# Substitutions in a minibinder against SecB

A lysine stands out beside a flat, alanine-rich strand on the target, the preprotein translocase subunit SecB from Sphaerisporangium. The 68-residue minibinder pairs its second strand with that strand and lays a helix over the lysine. All complexes are modelled, so structures and binding outcomes alike are predictions rather than measurements.

Target sequence: MTTGKEPPGAVDALVERISDRVELQDITPVAFSAERLKPGDGVELKMALASAAATADGSLSYKFDLTGRVLDGDDESIVTFSVSMVVTYVPRDPDHEALTEDTSALKVFGEQVAWVEVYPYLREAVQAVLGRLRIHAFQLPMLRPASGLEADVTG

Starting binder: MIDLEFVEDDDGYDLMAEAGNMVMDAKTQKLIFVEPKSEEEKKELEEAMKKTKKEFREELKKLREEKQ

Modelled complex:
């Protein structure tokens, strides 16, 4: 069984229904910022991802905000940065009725589709802002197909 | 006909629930998702969630006003 709520087939069907009704319109950069706090090359990158979803006027949008720090060997921040993007889906057929999927389906669609689509853009943006600050120590990976948002977890 | 609908959970952010911290060591080049380990990291994640929700609400409100 799944994680105790819905069978896997039911979740896949909800995602497919949304995917059949909408198409990706745009991945819009909203904001980029970066600041070098002190000299150094960095030994560790820490990031936090926050996201939200909404529907409006038949469209489905997801906002992804990535904030991060580059740390030196003394665990002090030498660079801070943020990247914000919005992914927007529109109806494939404007004459069809609006999306009526509940929030759990929209959450799964965000995790399995929108995140997968936005990640390469977030990856490129992070590498660009770090490169402009002469931080070259980090090459972000490609997203693994099976894990979505859940990669290897270490405590 | 397209209905205007604002879909928002109690916190907006919970819709994406899987947000979290990621760490990469320059030597290994592995990006790993981690649980926040300190009260400061927990607070930072909470503030990021609140900021994202607030900004998204404002962005959506602005778009509706422009369409009017």

Each design is made from, and compared with, the best so far, called the parent sequence. Residues belong to the binder unless marked as the target's.

## 1. F6W + M24F

Loop residue F6 touches target A54, and strand residue M24 lies against target F138, Q139 and L140. Following these substitutions, the binder is predicted to bind about as tightly as the parent sequence, which stays. W6 shifts to target A53 and F24 adds target L45 and P141, but A26 loses its backbone hydrogen bond to target V43, possibly cancelling any gain.

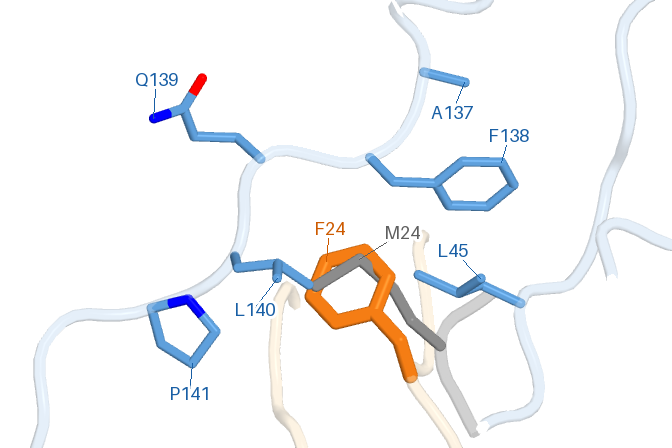
M24F beside target L45, F138 and P141, with the old side chain gray, the new one orange and target residues blue. In every panel, a dashed line is a polar contact in that particular model; the text counts only contacts that most of the models share.

## 2. E18W + G20S

On the pairing strand, E18 sits near the like-charged target E111, and G20 bonds to the backbone of target L49. The pair produces far tighter predicted binding and is carried forward. W18 forms a backbone hydrogen bond with target S51 and contacts target S51–A53, Y62, K107 and E111, while S20 keeps the glycine's bond. Replacing repulsion with aromatic packing probably helps, and serine may steady the strand, but their shares are unresolved.

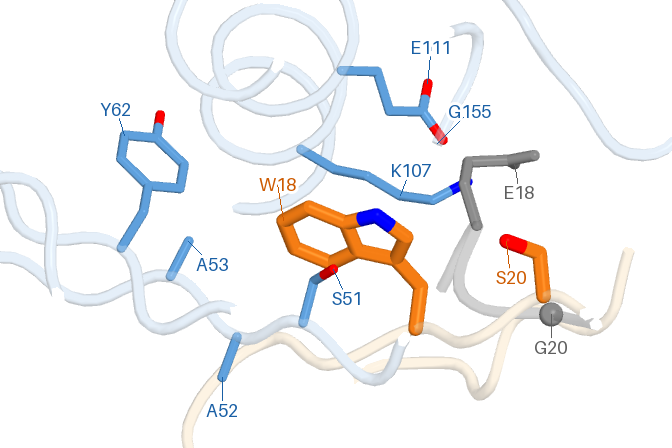
E18W + G20S near target S51, Y62, K107 and E111, with the old binder overlaid on the new pose.

## 3. L15I + E55R

Strand residue L15 touches target A54, and helix residue E55 forms a salt bridge with target K63 near target D65. The model suggests that affinity remains about where it was, and the parent sequence stands. Both new residues only graze the target. Losing an attraction together with a repulsion may balance out.

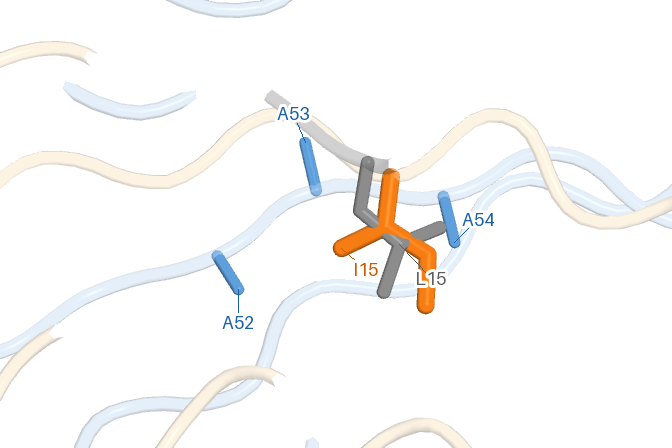
L15I beside target A52, A53 and A54.

## 4. A19Y + V23E

On the strand, A19 rests on target A50, while V23 skims target E44–K46. These substitutions weaken predicted binding and are dropped. Y19 makes little contact despite its size, and E23 gains a salt bridge to target K46 but approaches the acidic target E44. Poor fit of the ring or charge repulsion could be responsible.

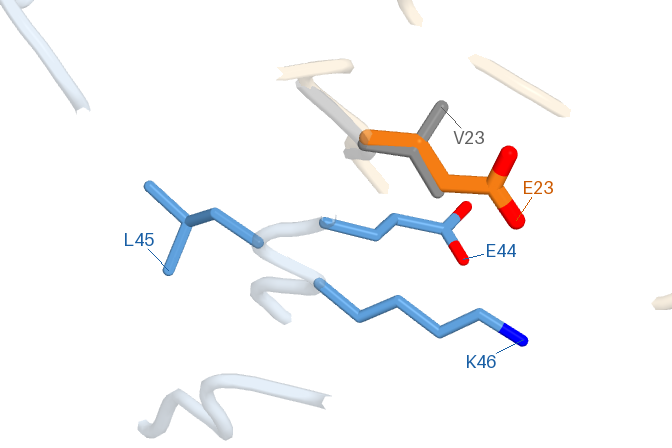
V23E beside target E44, L45 and K46.

## 5. M24W + M49L

M24 contacts target L45, F138 and L140, whereas helix residue M49 hardly reaches target A50. The pair greatly impairs modelled binding and is discarded. W24 adds target Q139, L49 stays peripheral, and L15 and A26 lose hold of target A54 and V43 respectively. Tryptophan may be too bulky, although design 1 loses the same A26 contacts without a net penalty, leaving the cause uncertain.

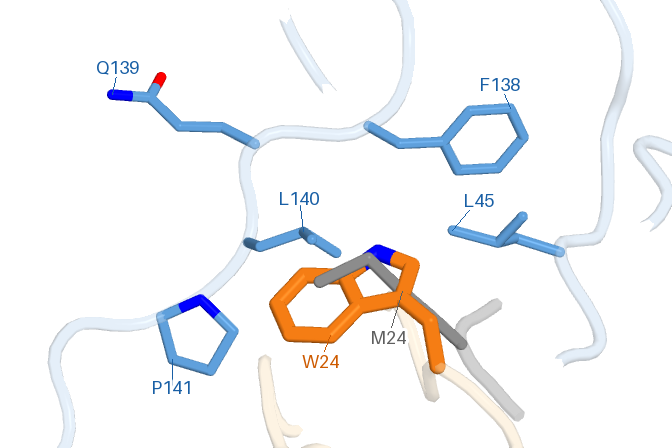
M24W beside target L45, F138, Q139 and L140.

## 6. E59I + L60I

In the helix, E59 forms a salt bridge with target K63, and L60 brushes target A54. Taken together, the substitutions appear neutral for predicted binding and are not kept. I59 still touches target K63, and I60 settles against target A54, so added packing may offset the lost charge pair.

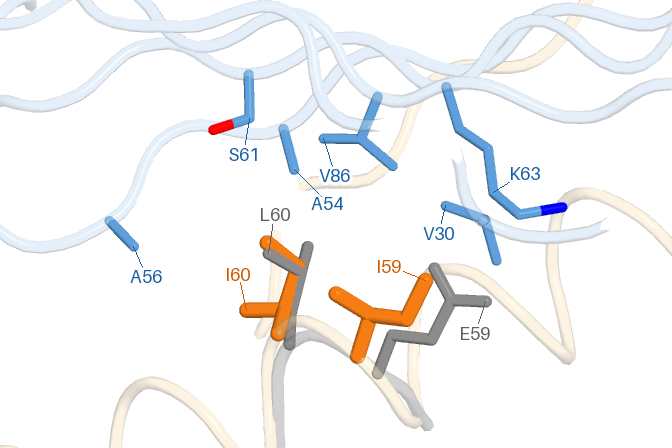
E59I + L60I near target A54, S61 and K63.

## 7. M16N + A19E

Strand residue M16 reaches T103 and K107 on a target helix, and A19 touches target A50. After these substitutions, the binder is expected to bind far less tightly, so the parent sequence remains. N16 keeps its backbone bond to target A53 but loses the helix contacts, E19 scarcely engages, and W18 loses some packing. Both positions plausibly prefer nonpolar side chains.

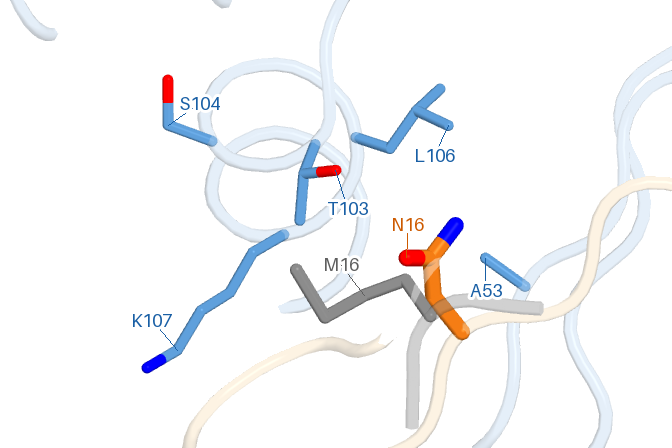
M16N near target A53, T103 and K107.

## 8. D14K + E59Y

Strand residue D14 has no lasting target contact, while E59 pairs with target K63. Compared with the parent sequence, this design gives tighter computed binding and replaces it. K14 makes a backbone hydrogen bond with target T55 and a salt bridge with target E101, and Y59 lies against target V30 and V86. Longer strand pairing, complementary charge and hydrophobic contact may all contribute.

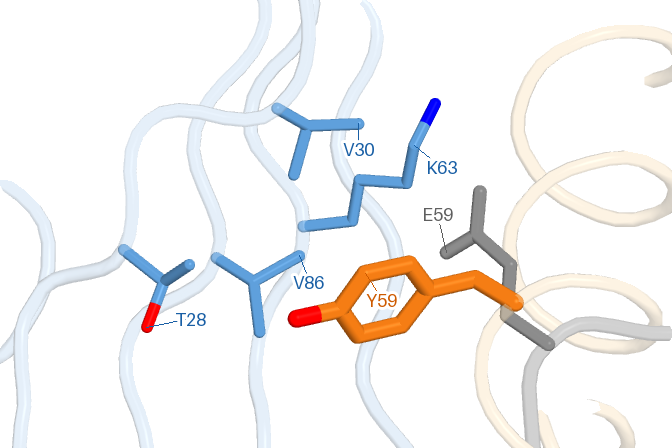
E59Y near target V30, K63 and V86.

## 9. K14I + A26I + R64D

K14 and helix residue R64 form salt bridges with target E101 and D57 respectively, and loop residue A26 touches target V43 and F138. The model puts affinity lower than before, and the design is set aside. Both bridges disappear, and I26 trades target F138 for target A137. The lost charge pairs are a likely cause, though the loop change may also matter.

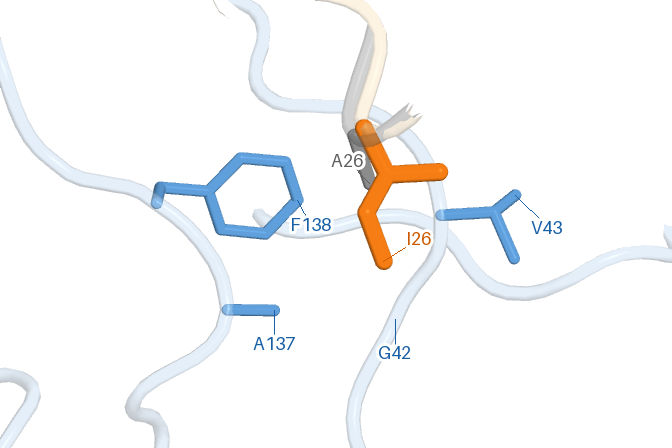
A26I beside target V43, A137 and F138.

## 10. L31M + T52S + Y59N

Loop residue L31 touches target M47 and P141, helix residue T52 meets target A50, S51 and D65, and Y59 covers target V30 and V86. The combination weakens predicted binding and is not retained. M31 and N59 keep those partners, and N59 adds a hydrogen bond to target K63. S52 preserves a hydrogen bond to target D65 but loses its packing. Less nonpolar surface on the helix may explain the decline.

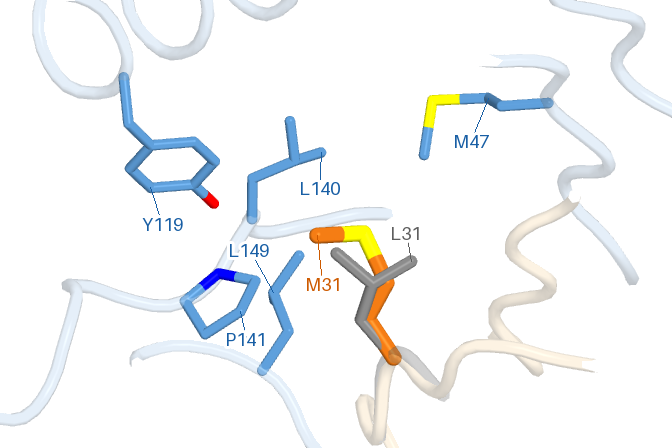
L31M near target M47, Y119 and P141.

## 11. Q29K + M49Y

Loop residue Q29 hydrogen-bonds to the backbone of target A137 and Q139, and M49 grazes target A50. This pair impairs modelled binding, leaving the parent sequence in place. K29 keeps only the bond to target A137, and Y49 gains nothing. Glutamine's amide can both donate and accept hydrogen bonds, which may suit this target loop better.

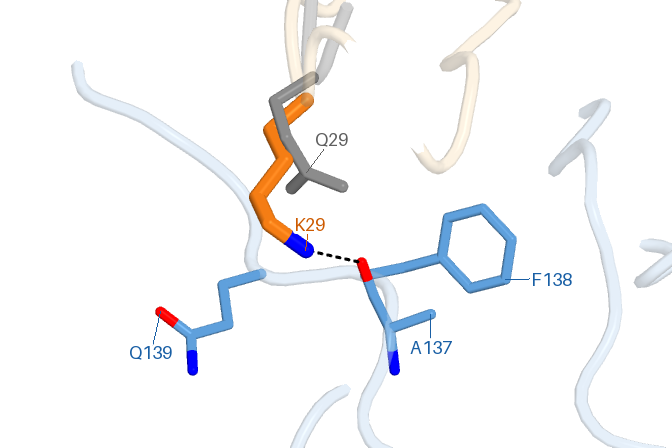
Q29K beside target A137, F138 and Q139.

## 12. I2V + N21F + F56L

I2, on the first strand, touches target K107, and N21, on the second, skims target M47 and A48. Helix residue F56 covers target A52–A54, S61–K63 and V86. Together, the substitutions appear to favor predicted binding and are carried forward. F21 lies against target K46 and A48, L56 retains the phenylalanine's partners, and V2 largely withdraws. The new aromatic packing is a plausible contributor, but no design isolates it.

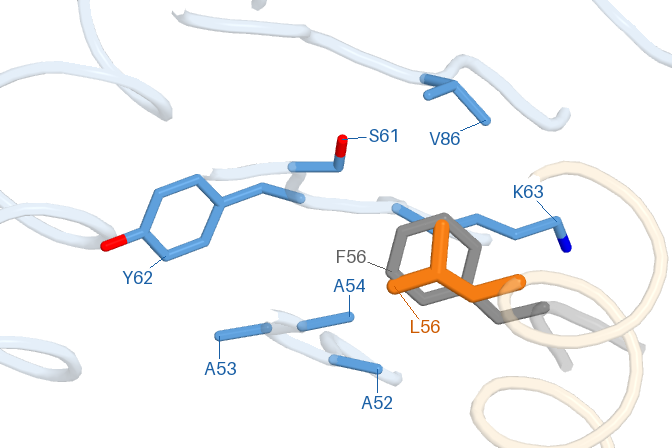
F56L against target A52–A54, S61–K63 and V86.

## 13. M22L + T52M

Strand residue M22 contacts target M47, L49 and W115, while T52 hydrogen-bonds to target D65. With these substitutions, the binder is predicted to bind less tightly, and neither is kept. L22 exchanges target W115 for target L149, and M52 packs broadly but lacks the hydrogen bond. Either loss could outweigh the new contacts.

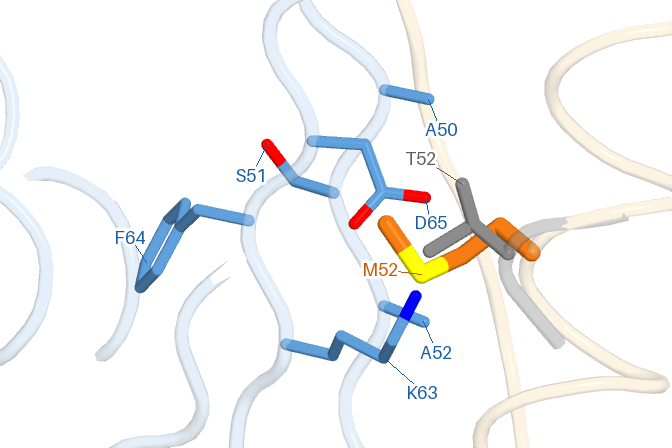
T52M near target A50, K63 and D65.

## 14. A48S + E55N + L56V

Along the helix, A48 brushes target A50, E55 pairs with target K63, and L56 spans the target's sheet. Relative to the parent sequence, the design yields far looser computed binding and is dropped. S48 remains marginal, N55 lacks the salt bridge, and V56 reaches only target A52, A54 and K63. Since design 3 tolerates losing that bridge, valine's shorter reach seems the likelier cause.

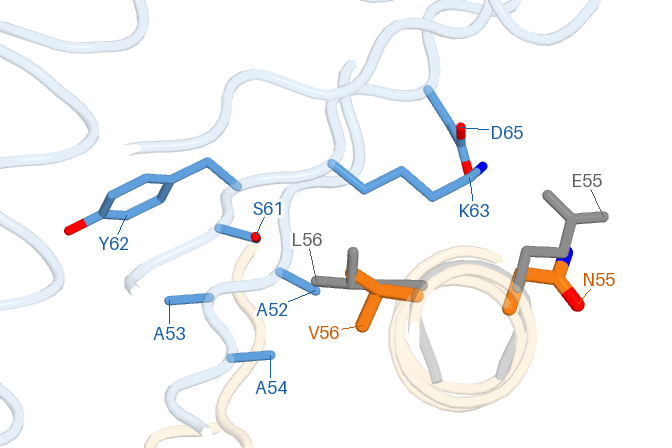
E55N + L56V near target A52, A54, K63 and D65.

## 15. A19E + K30Q + K53A

A19 rests on target A50, while loop residue K30 and helix residue K53 only skim target E150 and A52 respectively. The model suggests much lower affinity, so the parent sequence stays. None of the new residues engages closely, and F6 loses target T55, T103 and L106. A19E also occurs in design 7, suggesting without proving that glutamate is poorly suited here.

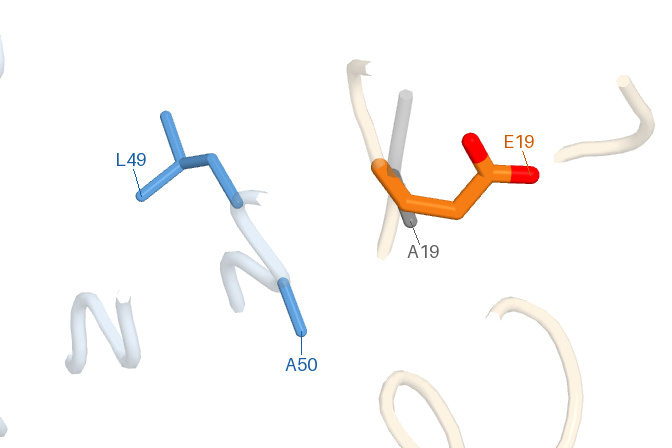
A19E beside target L49 and A50.

## 16. F6N + A26I + T52E

F6 contacts target T55, T103 and L106, A26 touches target V43 and F138, and T52 bonds to target D65. As a set, the substitutions appear to disfavor predicted binding and are not adopted. N6 disengages, I26 again loses target F138, and E52 gains a salt bridge to target K63 while sitting near the acidic target D65. Lost hydrophobic packing and repulsion may both contribute.

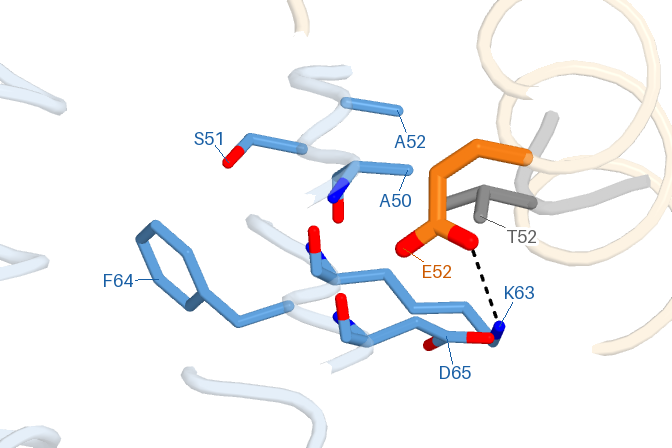
T52E near target A50, K63 and D65.

## The resulting binder and the target's preferences

Design 12 is the best overall and is predicted to bind far more tightly than the starting binder. It carries I2V + D14K + E18W + G20S + N21F + F56L + E59Y.

Final binder: MVDLEFVEDDDGYKLMAWASFMVMDAKTQKLIFVEPKSEEEKKELEEAMKKTKKELREYLKKLREEKQ

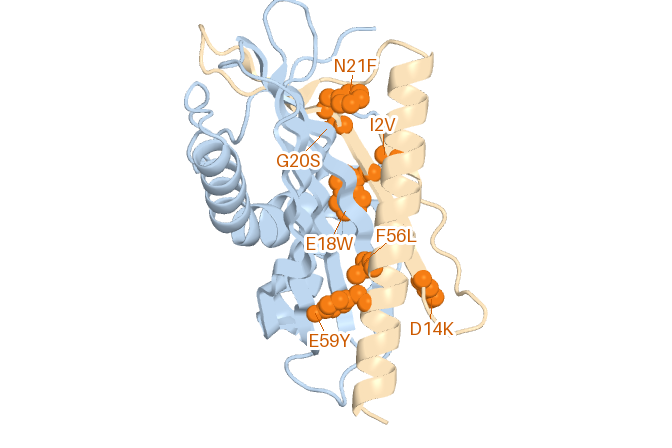
The final complex, with the target pale blue, the binder pale orange and side chains that differ from the start as orange spheres.

The predictions favor a binder strand whose backbone pairs along target V43–T55. Because substitutions come in groups, individual preferences are inferences. The strand does best with a positive charge at 14 facing target E101, methionines at 16 and 22, aromatics at 18 and 21, and small residues at 19 and 20. The loops favor an aromatic at 6, alanine at 26 and glutamine at 29. On the helix, the models prefer threonine at 52 for combined packing and hydrogen bonding, leucine at 56, and tyrosine at 59 over target V30 and V86.

The predictions argue against bulky or acidic residues at 19, acids beside target E111 or E44, tryptophan at 24, small polar residues at 6 or 16, and shortening position 56 to valine.